The target was a PD-(D/E)XK nuclease family transposase from Pedobacter, possibly a single domain of it.

Target sequence: MEANTKIHLPEDFNILCSIYQIKPENIIQSFVNEISFPSFYSRPNDTDRWATYFFLHFLDVEESKYEVNEDMEDHYLKRFTDVLKNNFENHRDDVLKAENDGREIMRQWHKAALAERARYLTDNL

Starting minibinder sequence: MYDFDLDISEEDEELIEELLSGFGPHQQKHLYILFEILQVILGPEALSEFIKIVAEKNKEQGLSFEEVVEMYREFLQ

In silico complex, binder last:
Amino acid sequence: MEANTKIHLPEDFNILCSIYQIKPENIIQSFVNEISFPSFYSRPNDTDRWATYFFLHFLDVEESKYEVNEDMEDHYLKRFTDVLKNNFENHRDDVLKAENDGREIMRQWHKAALAERARYLTDNL
Amino acid sequence: MYDFDLDISEEDEELIEELLSGFGPHQQKHLYILFEILQVILGPEALSEFIKIVAEKNKEQGLSFEEVVEMYREFLQ
């Protein structure tokens, strides 16, 4: 969690926000709210999916701007998929449960990634 | 998703590989997730039908990732 995030707002973005009288923080907040694998897969009737599409595009186009343990990624995406499949098989109408269970897998992946990074730093001290 | 659990024919596997060749690796992984979910919700015969529909449409006009996801969601209705 970031206590303070600083983003450079380029001229073209500021111009558009000014023309449409949009507070930059409002449109930015709306965009980041929609980046979610749990929501993307559990809520098939929602129309607000564009930010998650962009996130996947970013991963495929901007490889030099991020790092990931690919084996861990495959492991947790498999677990995420299995949790969703179980929910759709056994709790088909409970969209919130599917979303929450998927989110829990994402939390576990996050914890595992942080633990791996902590072990690397400790081993190199 | 190297270890996908799809009950499909070799013909359908070839259609999927052709379809996915136009997408980046993360988009490919997430399309496989959609396929696994569709199989659970509607069964393997419906998945095979969906694969054929999407592959045919992609050959006719090309499909973006977003268009495939939208076809998936409409197919589930």

All structures and outcomes described here were predicted by computation, and none was measured.

## Candidate 1

Q27S with E56K left predicted affinity about level with that of the starting design, which remained the baseline. Binder S27 kept the backbone hydrogen bond that Q27 had made to target D60 and added another to the same residue, without evident benefit. Neither glutamate nor lysine at binder position 56 made lasting contact with the target.

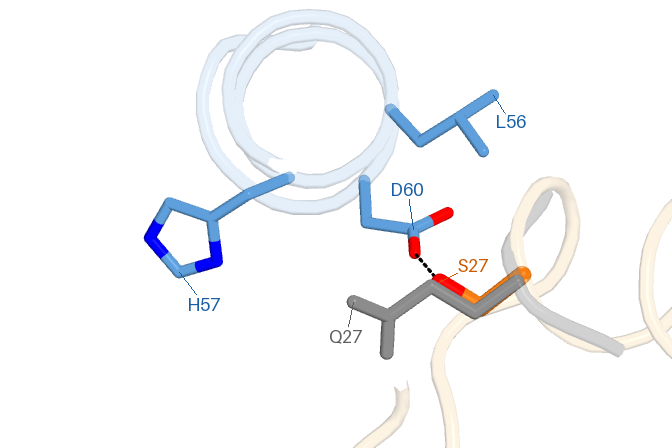
Q27S near target L56, H57 and D60, with the old side chain gray, the new one orange and target residues blue. In every panel, a dashed line is a polar contact in that particular model; the text goes by what most predictions agree on, which may be fewer bonds.

## Candidate 2

E66D with R73T made the modelled binder no more or less sticky, and the baseline stood. The shorter D66 still touched target Y53 but no longer reached W50. Replacing binder R73 removed a positive charge beside target R49 and allowed a hydrogen bond to it, but cost the bond to the target's F40 backbone. Binder E70 also lost its salt bridge with R49, so gains and losses may have cancelled.

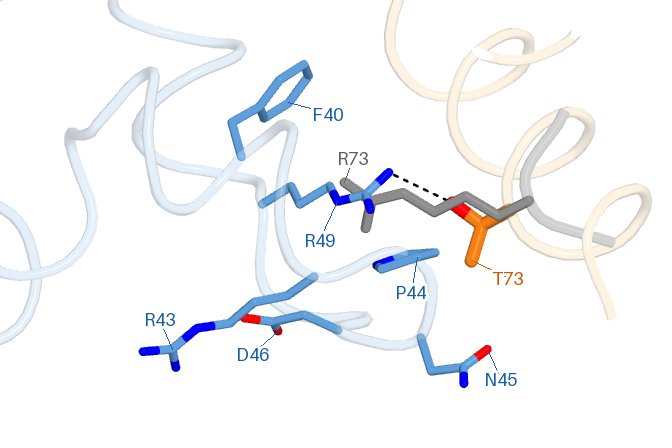
R73T with target F40, R43, P44, N45, D46 and R49.

## Candidate 3

For the I33L, L34M variant, binding was expected to be weaker than the baseline's, and it was dropped. Binder L33 lay against target Y41 and T81, as isoleucine had. M34 kept the Y41 contact and reached target F40, which binder V69 no longer touched. These small shifts did not clearly explain the decline.

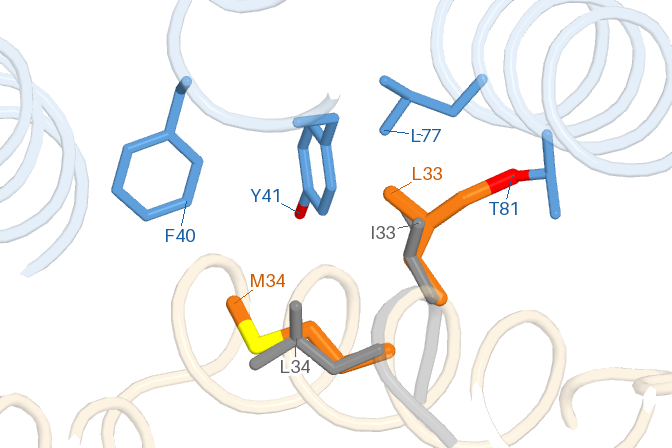
I33L and L34M with target F40, Y41, L77 and T81.

## Candidate 4

When K29Q and V69P were introduced, predicted binding declined, and neither was kept. Binder K29 had formed salt bridges with target E73 and D74, whereas neutral glutamine offered a hydrogen bond to D74 and contact with L77. P69 retained target Y53 but lost F40. Both the missing charge and proline's tendency to distort a helix were plausible causes.

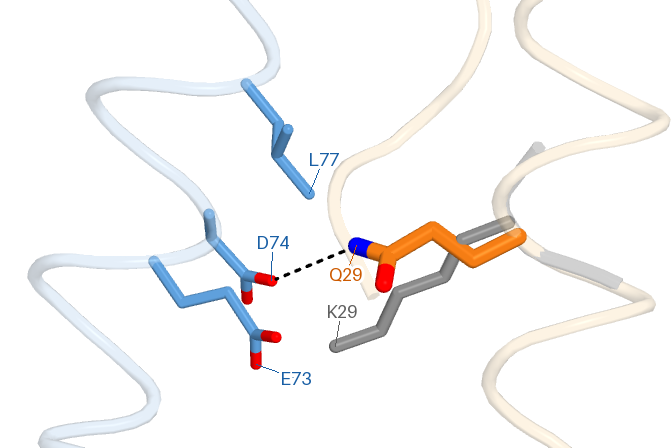
K29Q with target E73, D74 and L77.

## Candidate 5

M1A with V69L was inconsequential for predicted binding, leaving the baseline unchanged. Binder residue 1 only grazed target D74 in either form. L69 rested against target F40 and Y53 just as valine had, suggesting that there was room for a larger side chain but little to gain from one.

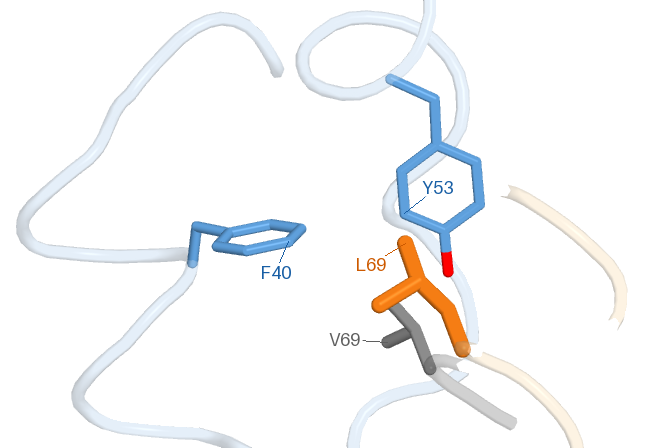
V69L with target F40 and Y53.

## Candidate 6

E66L with Q77N left computed affinity essentially as it was and was not adopted. Binder L66 added target R49 to the W50 and Y53 contacts made by glutamate. N77 hydrogen-bonded to target N45, which glutamine had scarcely reached. Losses elsewhere, between binder I33 and target T81 and between binder V69 and target Y53, may have offset these additions.

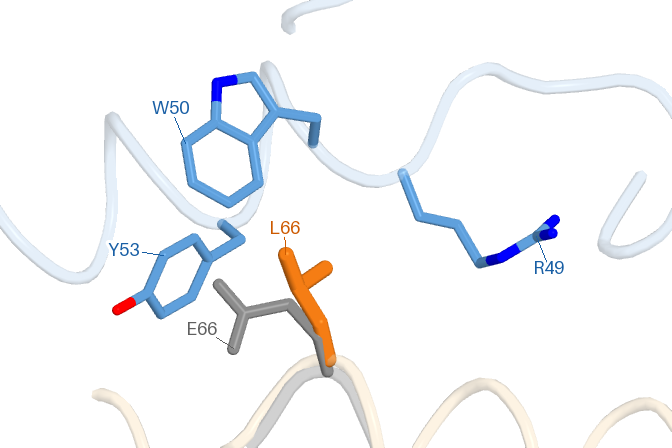
E66L with target R49, W50 and Y53.

## Candidate 7

Q27F with F65L rendered the modelled binder far less sticky, and the pair was discarded. F27 preserved the backbone bond to target D60 and gained contact with target L56. Binder F65 had lain against target Y53 and L56, but leucine held neither. Loss of this aromatic packing seemed the likelier cause, although the mutations were not separated.

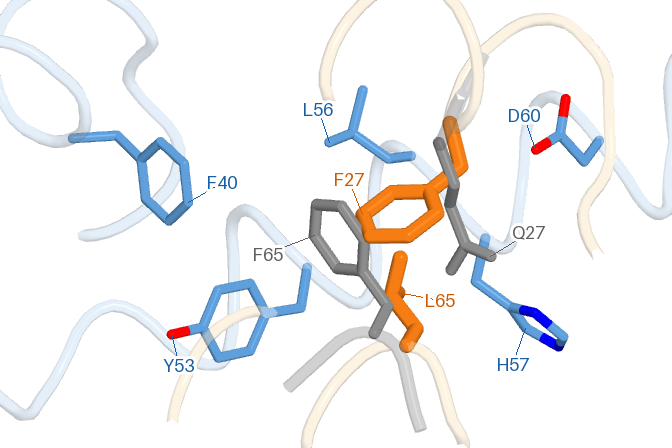
Q27F and F65L with target F40, Y53, L56, H57 and D60.

## Candidate 8

The E36Y, V40W variant was expected to bind more weakly than the baseline and was set aside. Y36 kept contact with target T81 but gave up glutamate's salt bridge to K85. W40 touched target L84, K85 and F88, where valine had touched K85 and E89. Binder I37 lost F88, and binder H30 its backbone bond to target Y41, suggesting that the large rings disturbed the helix's fit.

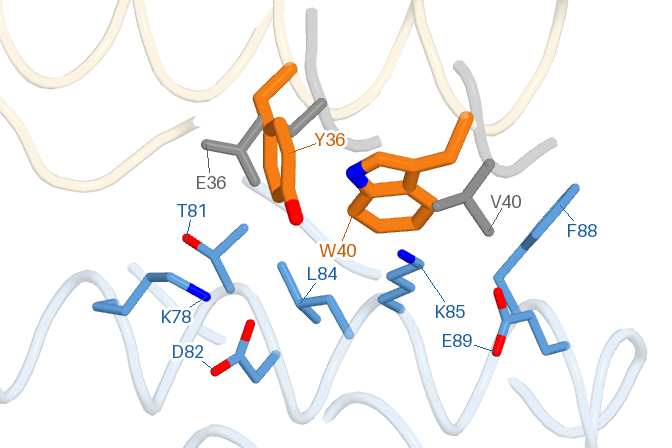
V40W and E36Y with target K78, T81, D82, L84, K85, F88 and E89.

## Candidate 9

With I37Y and V69M, predicted binding fell sharply, and the baseline was retained. Binder I37 had nestled among target Y41, L84 and F88; tyrosine kept only L84, and binder H30 and L34 also lost their packing against Y41. M69 preserved valine's contacts with target F40 and Y53, so a poor fit of tyrosine in the hydrophobic site was the more likely explanation.

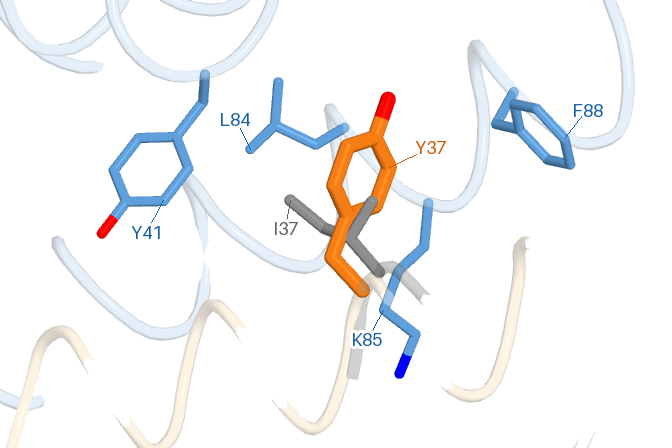
I37Y with target Y41, L84, K85 and F88.

## Candidate 10

I37S with E66Q was very harmful to predicted binding and was rejected. The binder could not be placed reliably on the target, so no new contacts could be assigned. Since position 66 had tolerated aspartate and leucine, the probable cause was that small, polar serine could not replace isoleucine against target Y41, L84 and F88.

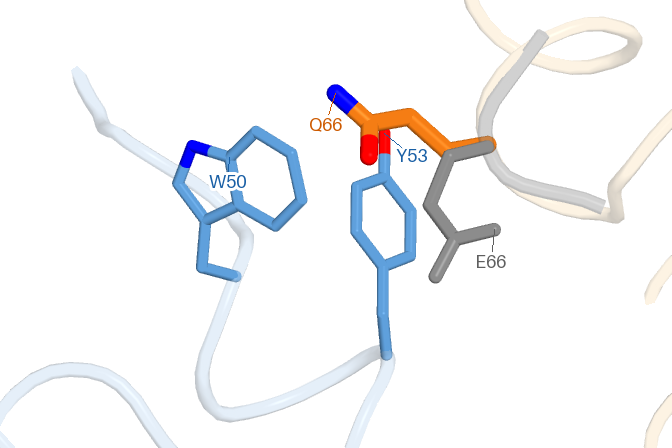
E66Q with target W50 and Y53.

## Candidate 11

M1S with V69A improved predicted affinity, and this candidate became the baseline. S1, like methionine, only brushed target D74. A69 kept target Y53 but released F40, which binder F65 now contacted. Binder V40 gained target F88, and binder I41 gained a backbone hydrogen bond to target R92. Alanine, small and favorable in helices, may have let the binder settle differently, but its effect was not isolated.

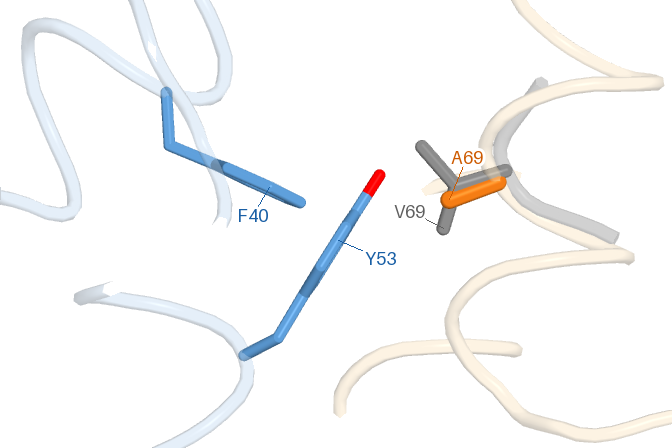
V69A with target F40 and Y53.

## Candidate 12

K29N with E36W made the modelled binder less sticky than the new baseline and was not retained. N29 touched target L77 but lost lysine's salt bridges to E73 and D74. W36 lay against target T81 and K85 without glutamate's salt bridge, and binder D5 also lost its bridge to K85. Either the lost charge pairing or tryptophan's bulk could have been responsible.

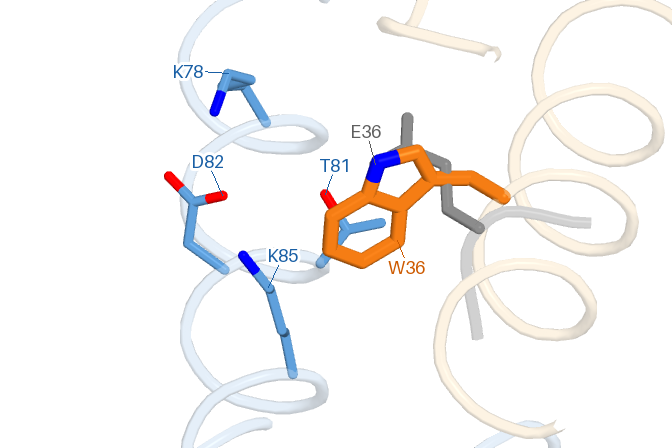
E36W with target K78, T81, D82 and K85.

## Candidate 13

For the S1N, D3E variant, binding was expected to be on par with the baseline's, and neither mutation was carried forward. Before and after, binder positions 1 and 3 made only glancing contact with target D74 and K78, respectively, which probably explained their indifference.

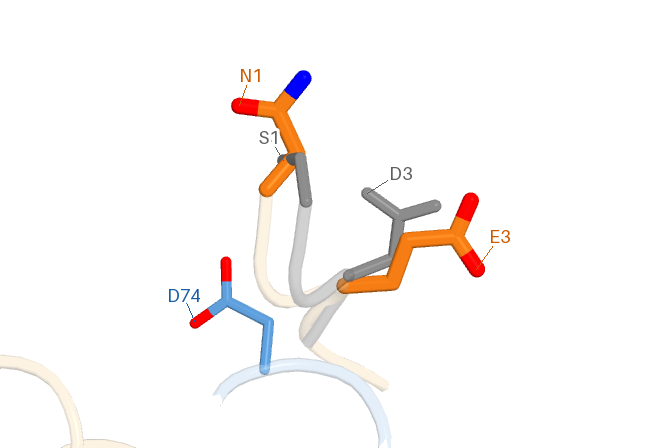
S1N and D3E with target D74.

## Candidate 14

When D5F and E66R were introduced, predicted binding held steady, and the baseline stayed in place. F5 lost aspartate's salt bridge to target K85 and found no stable replacement. R66 touched target W50 and Y53 as glutamate had, despite the reversed charge. Neither binder acid therefore appeared essential.

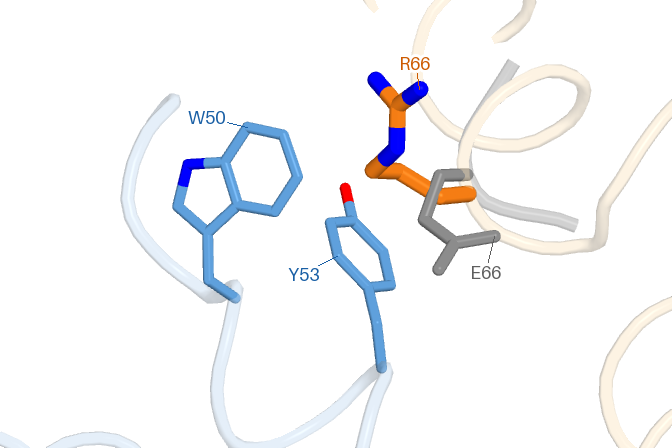
E66R with target W50 and Y53.

## Candidate 15

I33V with F65T was strongly detrimental to predicted binding and was dropped. V33 kept target Y41 and added T81. Binder F65 had spanned target F40, Y53 and L56, whereas threonine reached only Y53, and binder E70 lost its bonds to target R49 and Y53. As in candidate 7, the missing phenyl ring was a likely contributor.

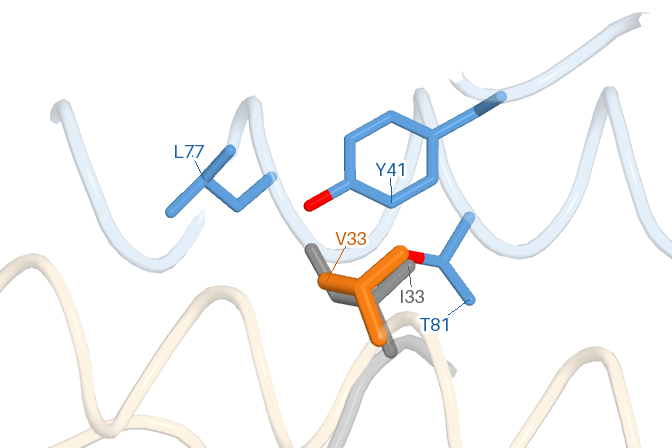
I33V with target Y41, L77 and T81.

## Candidate 16

L34K with F65Q weakened computed affinity, and the baseline was unchanged. K34 kept leucine's contact with target Y41 and added F40, though it brought a charge to an aromatic surface. Q65 retained target Y53 but lost F40 and L56, again suggesting that a non-aromatic side chain covered this patch poorly.

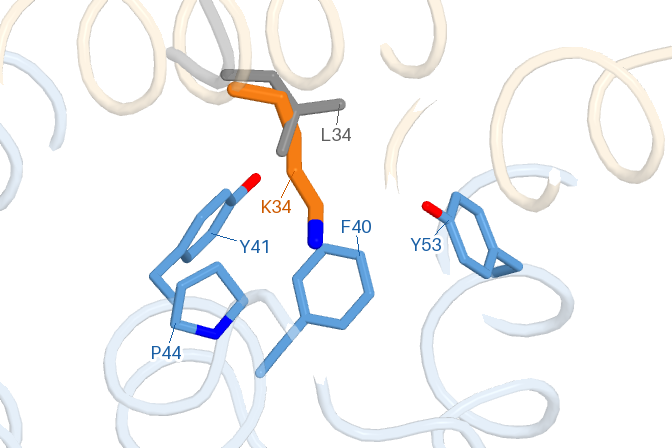
L34K with target F40, Y41, P44 and Y53.

## Candidate 17

I33R with E66K rendered the modelled binder much less sticky and was discarded. R33 extended beyond isoleucine's partner, target Y41, to T81 and K78, placing like charges close together. K66 preserved the contacts with target W50 and Y53. Because arginine had been tolerated at position 66, the charge and length of R33 were the likelier problem.

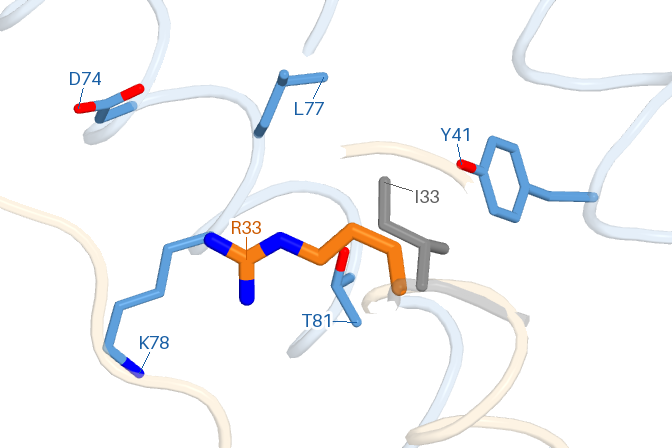
I33R with target Y41, D74, L77, K78 and T81.

## Candidate 18

The F23L, E36H variant was expected to bind more strongly and became the baseline. Binder position 23 had no lasting target contact in either form. H36 lay against target T81 and K85, replaced glutamate's salt bridge to K85 with a hydrogen bond, and removed a negative charge near target D82. Tyrosine and tryptophan had also removed that charge, so histidine's smaller size and hydrogen bond may have mattered, although an indirect effect of F23L was not excluded.

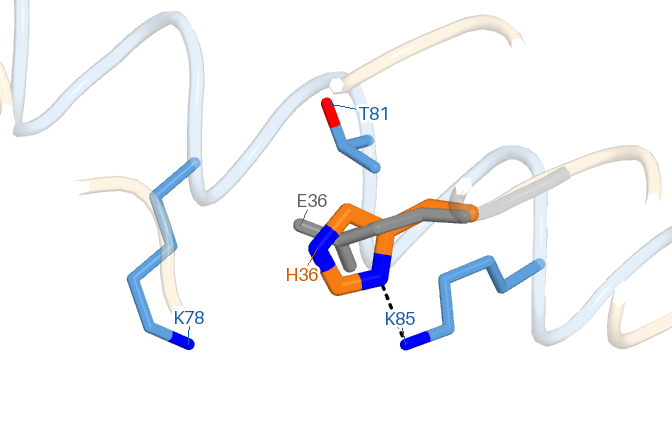
E36H with target K78, T81 and K85.

## Candidate 19

When I33L and E66I were introduced, predicted binding declined, and neither was kept. L33 added target F80 and T81 to its Y41 contact, and I66 added target W50 to Y53. However, binder I37 lost target Y41, binder H30 its backbone bond to Y41, and binder E70 its salt bridge to target R49. Together with candidate 3, this suggested that leucine fitted position 33 less well than isoleucine.

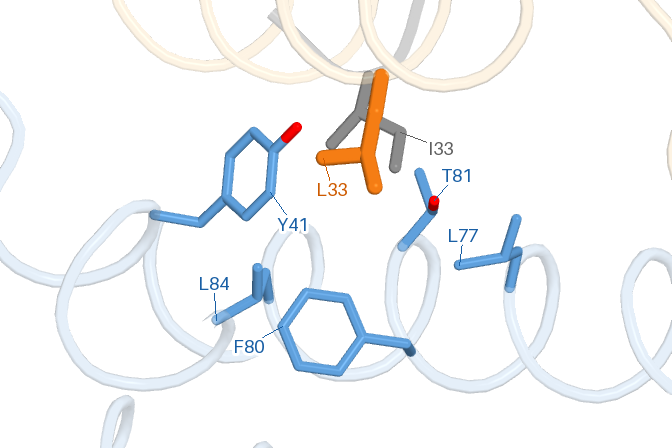
I33L with target Y41, L77, F80, T81 and L84.

## Final design and target preferences

Candidate 18, carrying M1S, F23L, E36H and V69A, was the best overall, with a confidently modelled interface and stronger predicted binding than the starting design.

Final sequence: SYDFDLDISEEDEELIEELLSGLGPHQQKHLYILFHILQVILGPEALSEFIKIVAEKNKEQGLSFEEVAEMYREFLQ

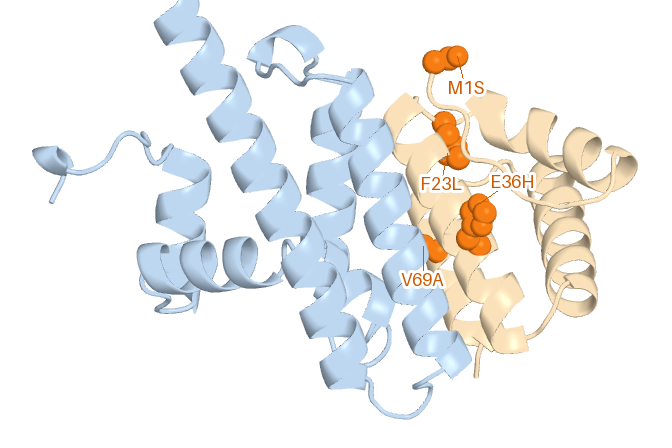
The final complex, with the target pale blue, the binder pale orange and side chains that differ from the start as orange spheres.

The predictions favored a hydrophobic center, with binder I37 among target Y41, L84 and F88, binder I33 and L34 against Y41, and binder F65 against target Y53 and L56. Every candidate altering one of these positions fared worse, though always with a second mutation present. Binder H26, bonded to target D60 and E73, and H30, bonded to target Y41, were never varied, so their importance remained untested.

Around this center, the predictions favored lysine at binder position 29 facing target E73 and D74, histidine at 36 beside target K85, and alanine at 69 against target Y53. Position 66 accepted acidic, basic and hydrophobic side chains, and the N-terminal mutations at 1, 3 and 5 appeared to be tolerated. The changes to avoid, on this evidence, were tyrosine or serine at 37, loss of the ring at 65, replacement of isoleucine at 33, neutralization of 29, large aromatics at 36 and 40, and proline at 69. Added contacts did not by themselves improve predicted binding, and preserving the central fit appeared to matter more.